# Side-chain changes in a minibinder against a Vibrio RHS repeat protein

The binder covered a long surface of β-strands and connecting loops on an RHS repeat protein from Vibrio, where aromatic and aliphatic side chains lay among scattered charges. The 63-residue minibinder met this surface with two helices and adjoining loops.

Target sequence: MQFDRSWRYKYNEFGDITEKRDPLGQDTFYLYNQYGQLDQIRYPDGSQHKLAWNRLGMLIGETYPDGSEATYRYDIFGRIVLEKSVTGAMTRYEWDSADRLARIVLPGGKSKSFEYNGYGKPTKVVDENGHVTRFDYHPHTDLVSRVTQPDGSSLQYDYNNAKNFVSTMTNERGESYFIDDYPNGLVQP

Starting binder: MRRRRVADGDPFVVLLRALSRPSADPDSDDDDGRELVLYRDPRYLPYAIILEAAGFRVRFVRR

All structures and effects of sequence changes were computed rather than measured. Each trial modified the best design so far, called the baseline. Residues belong to the binder unless assigned to the target.

## 1. L16M, R34E, D41A

Predicted affinity fell with L16M, R34E and D41A. L16 in helix 1 had rested against target W95, and loop residue R34 had formed a salt bridge with target E83; D41 had no stable partner. The variant could not be placed reliably, so repulsion between E34 and target E83 was only a possible cause.

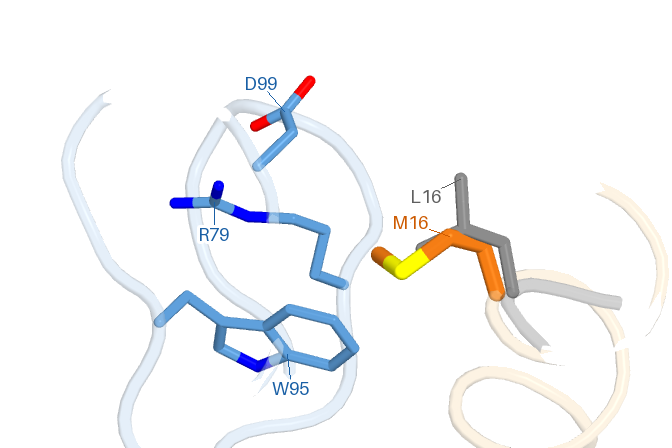
L16M overlaid on the baseline pose near target R79, W95 and D99, with the old side chain gray, the new one orange and target residues blue. Only one of the repeated predictions is pictured each time, with dashes for its possible hydrogen bonds; the text counts only contacts that most of the models share.

## 2. R2M, I49V, I50A

The variant carrying R2M, I49V and I50A ranked lower. In helix 2, I49 had contacted target V125 and F135, and I50 target F114 and P122, while R2 made no lasting contact. No dependable binding arrangement emerged, perhaps because the shorter side chains covered less of this hydrophobic patch.

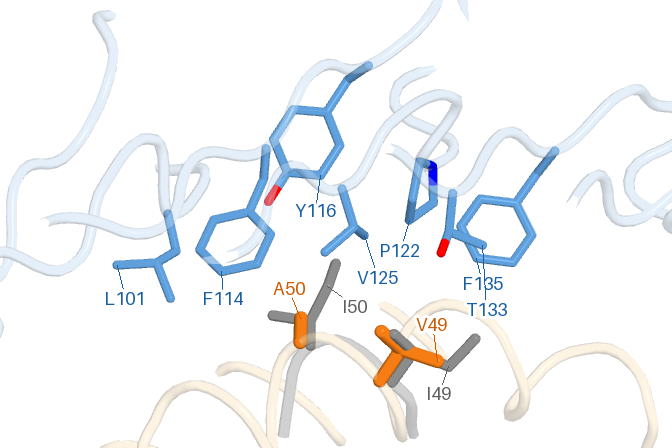
I49V and I50A overlaid on the baseline pose near target F114, P122, V125 and F135.

## 3. L19N, D41S, I50A

Together, L19N, D41S and I50A decreased predicted affinity. A polar amide replaced the helix 1 leucine beside target W95, and alanine removed most of the side chain facing target F114 and P122. Either could have cost nonpolar contact, although the binder's placement was uncertain.

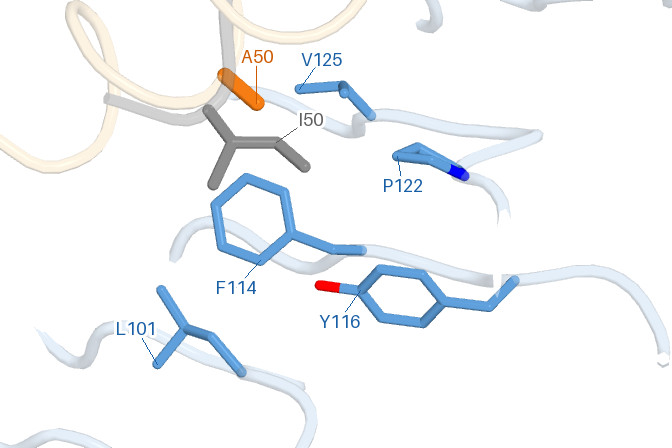
I50A overlaid on the baseline pose near target F114, Y116 and P122.

## 4. L16F, S23D, I50T

With L16F, S23D and I50T, predicted affinity fell. Loop residue S23 had hydrogen-bonded to target E62, which might repel an aspartate. Phenylalanine added bulk at the position facing target W95, and threonine added polarity to helix 2. The modelled complex was too uncertain to separate these effects.

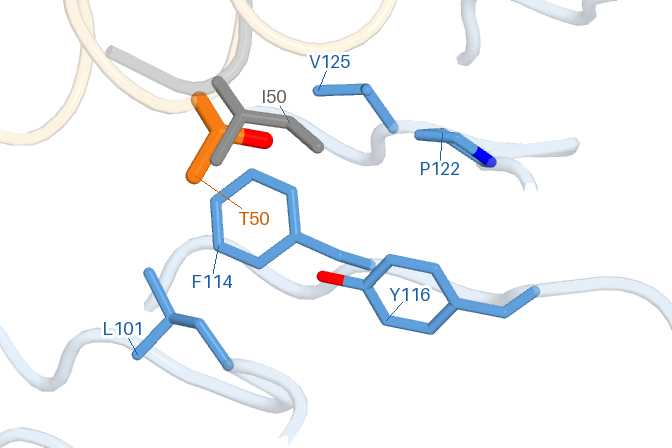
I50T overlaid on the baseline pose near target F114, Y116 and P122.

## 5. R43N, P46A, I49P

R43N, P46A and I49P gave a design that ranked lower. All lay in helix 2, where R43 had met target D142 and P46 had nestled among target P122, F135, Y137 and V144. The new contacts were unresolved, but alanine may have underfilled that site, and proline at 49 may have distorted the helix.

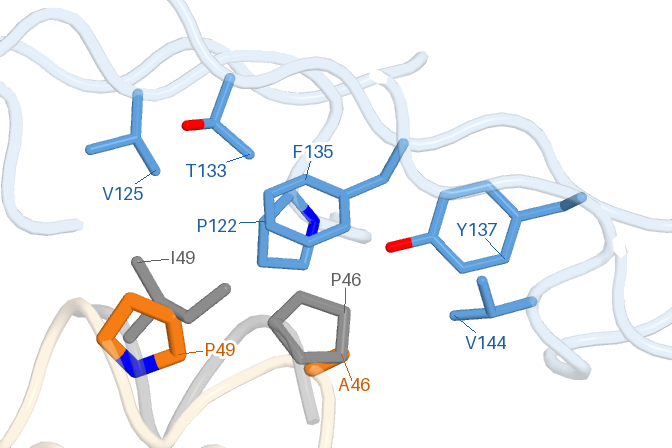
I49P and P46A overlaid on the baseline pose near target P122, F135, Y137 and V144.

## 6. Y47V, I49W, I50V

Predicted affinity decreased after Y47V, I49W and I50V. Y47 in helix 2 had touched target P122 and hydrogen-bonded to the backbone of target G120, a bond beyond valine's side chain. With position 50 also shortened and no reliable placement, the tryptophan's own effect remained unknown.

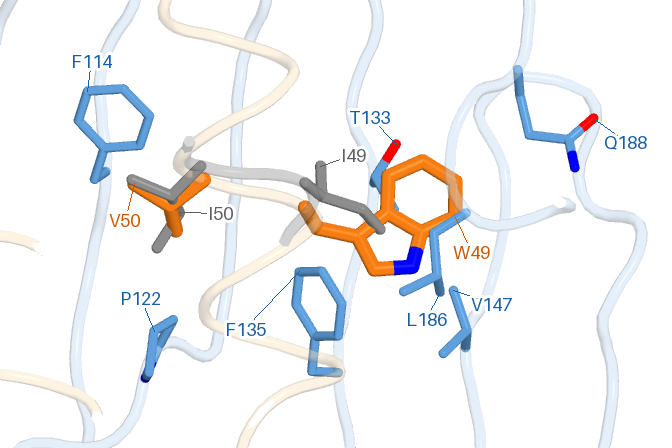
I49W and I50V with target F114, P122, T133, F135 and V147.

## 7. F12N, D41G, I50A

The combination of F12N, D41G and I50A ranked lower. F12 in helix 1 had lain against target D99 and R100. Both helices lost nonpolar bulk, and glycine may have loosened the loop before helix 2, but no trustworthy arrangement showed which mattered.

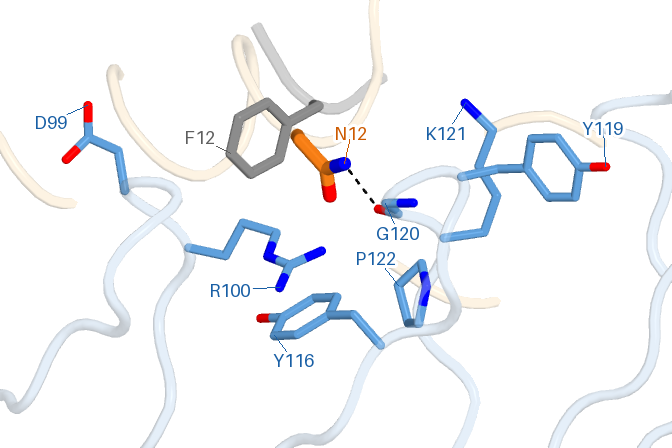
F12N with target D99, R100 and Y116.

## 8. R34E, Y47F, A54V

On introducing R34E, Y47F and A54V, predicted affinity fell. These substitutions reversed the charge facing target E83, removed the hydroxyl near target G120 and enlarged a helix 2 residue that had grazed target I104. Lost polar pairing was a plausible cause, though the variant's contacts could not be established.

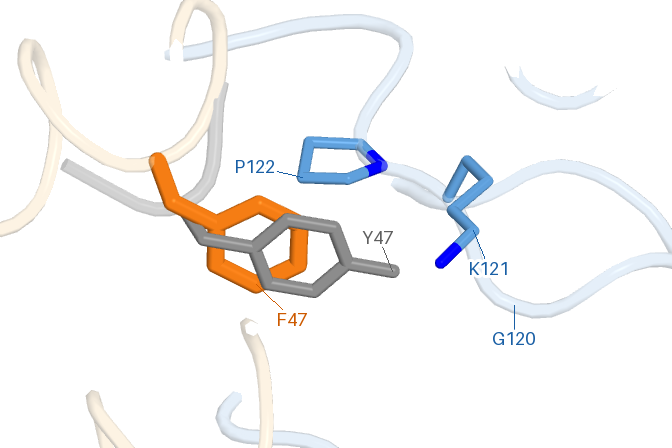
Y47F with target G120, K121 and P122.

## 9. A24V, R40N, I49F

Predicted affinity rose sharply with A24V, R40N and I49F, and this variant became the baseline. Loop residue A24 had only skimmed the surface, whereas valine settled against target I41 and H49. In helix 2, F49 kept the contact with target F135 and exchanged target V125 for T133, V147 and V187. N40 gave up the arginine's loop contact with target P183.

Elsewhere, L16 gained contact with target R79, and I50 with target Y116. Fuller nonpolar packing probably helped, but no substitution could be credited alone.

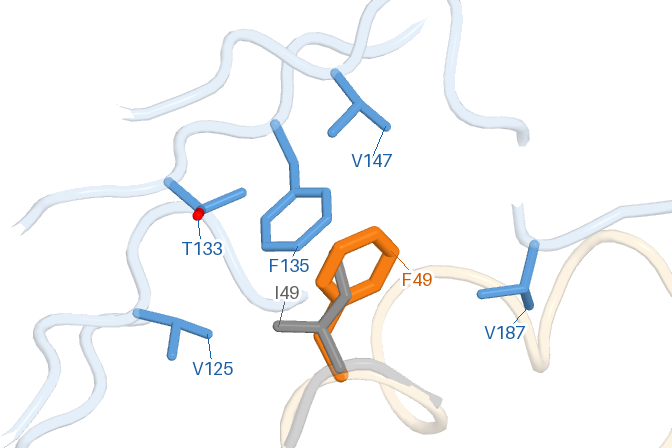
I49F with target V125, T133, F135, V147 and V187.

## 10. R2D, L19V, A54K

Against the new baseline, R2D, L19V and A54K ranked far lower. L19 had occupied a hydrophobic site formed by target I80, Y93 and W95. Valine is shorter and less suited to helices, while lysine at 54 would bring charge near target I104. Both explanations were tentative because the binder found no well-defined position.

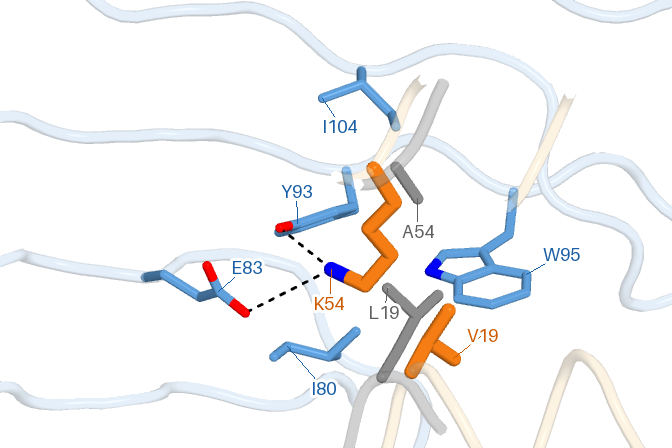
L19V and A54K with target I80, Y93, W95 and I104.

## 11. R2V, Y47K, E52K

R2V, Y47K and E52K greatly decreased predicted affinity. K47 kept neither the tyrosine's hydrogen bond to target G120 nor its contact with target P122. Further along helix 2, E52 had brushed target V187, whereas K52 met target P189; position 2 remained unengaged. The binder shifted, and target L143 contacted R43 instead of P42. Losing the tyrosine may have unseated the helix.

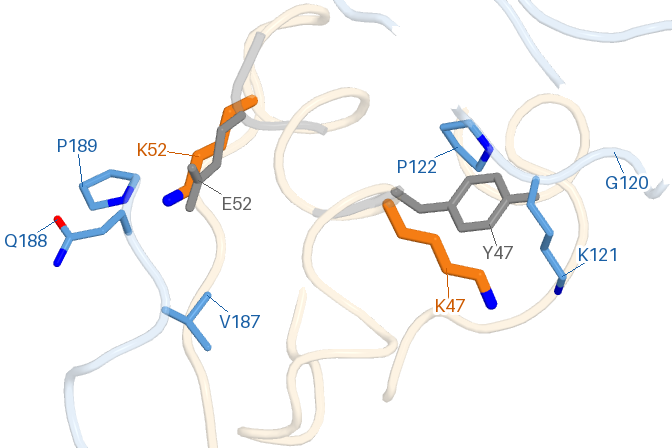
Y47K and E52K with target G120, P122, V187 and P189.

## 12. M1W, S20M, F49E

Predicted affinity fell steeply with M1W, S20M and F49E. Positions 1 and 20 made only glancing contacts before and after. E49 lay against target V125 and F135 but lost the ring's contacts with target T133, V147 and V187. The binder moved, separating L16 from target R79 and P42 from target L143 and F165. A carboxylate on this largely nonpolar patch was the likeliest liability.

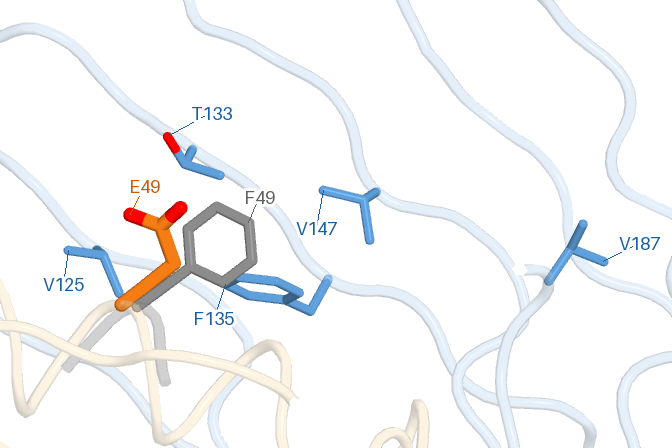
F49E with target V125, T133, F135, V147 and V187.

## 13. V37I, Y44W, E52L

The design with V37I, Y44W and E52L ranked higher and became the baseline. Neither position 37 in strand 1 nor position 44 in helix 2 engaged the target consistently, before or after. L52 replaced the glutamate's marginal contact with target V187 by packing against target M169 and N171. Leucine plausibly suited the nonpolar methionine, although the other substitutions may have acted within the binder.

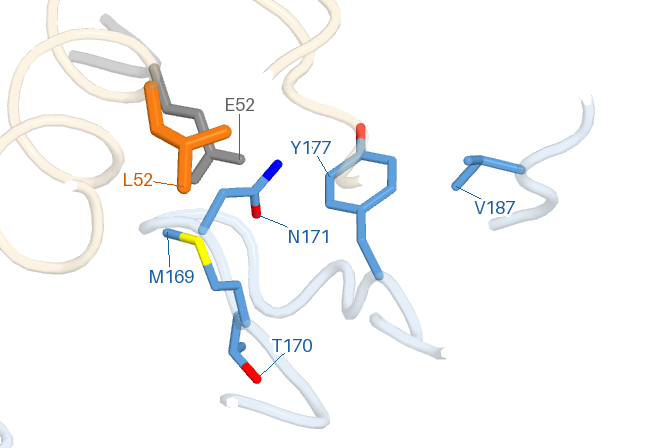
E52L with target M169, N171 and V187.

## 14. L16Y, L19F, P22V

A large decrease in predicted affinity followed L16Y, L19F and P22V. Y16 lost the leucine's close fit against target R79 and W95, and F19 retained target I80 and Y93 but traded W95 for L101. Loop residue P22 had rested on target L51, W53 and L59, whereas valine only grazed target W53 and G57.

S23 also lost its hydrogen bonds to target E62, and V24 its contact with target I41. Bulkier rings or the loss of proline's rigidity may have displaced this segment.

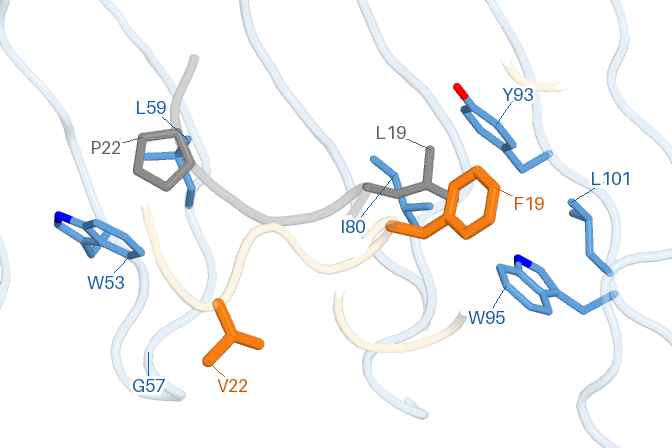
L19F and P22V with target W53, L59, I80, Y93, W95 and L101.

## 15. M1L, F12N, R62F

Predicted affinity was essentially unchanged by M1L, F12N and R62F, so the baseline was retained. N12 kept contact with target R100 but not Y116, and position 1 remained peripheral. Near the C terminus, F62 met target F165, whereas arginine had skimmed target D181 and N184. R2 gained packing and a hydrogen bond with target Y11. These changes may have cancelled or individually mattered little.

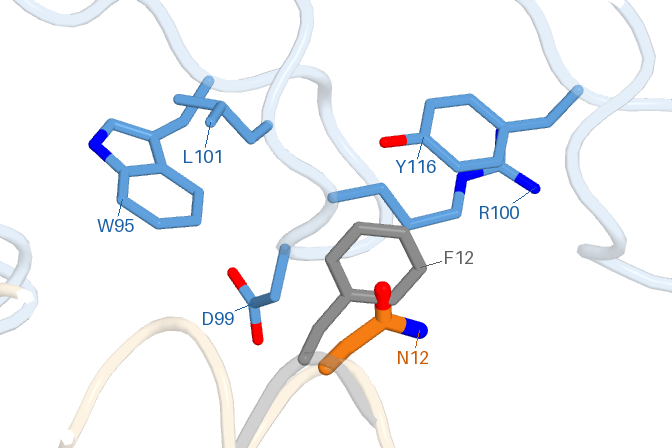
F12N with target D99, R100 and Y116.

## Final design and interface preferences

The best design came from trial 13 and ranked far higher than the start, carrying A24V, V37I, R40N, Y44W, I49F and E52L.

Final binder: MRRRRVADGDPFVVLLRALSRPSVDPDSDDDDGRELILYNDPRWLPYAFILLAAGFRVRFVRR

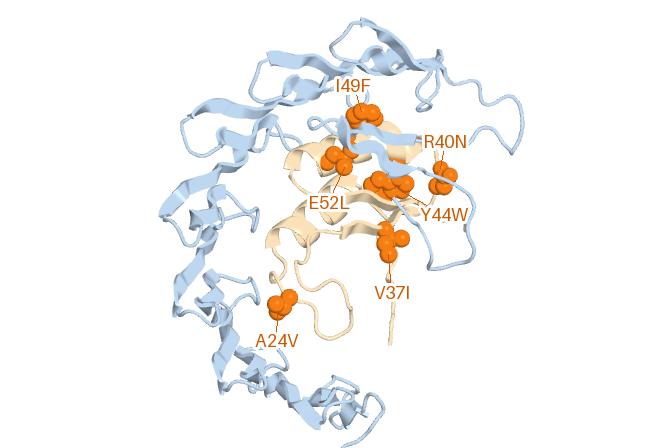
The final complex, with the target pale blue, the binder pale orange and side chains that differ from the start as orange spheres.

Because substitutions were always grouped, preferences at single positions remained inferences. In helix 1 and the following loop, the predictions favored leucines at 16 and 19 around target W95, proline at 22 against target W53 and valine at 24 beside target I41. The best design also retained S23 and R34 as polar partners for target E62 and E83, respectively.

In helix 2, the predictions favored proline at 46, tyrosine at 47 and isoleucine at 50 around target P122, phenylalanine at 49 against target F135, and leucine at 52 beside target M169. They disfavored combinations that placed charge at 47 or 49, acidic residues at 23 or 34, aromatic rings at 16 or 19, or smaller side chains at 19 or 50.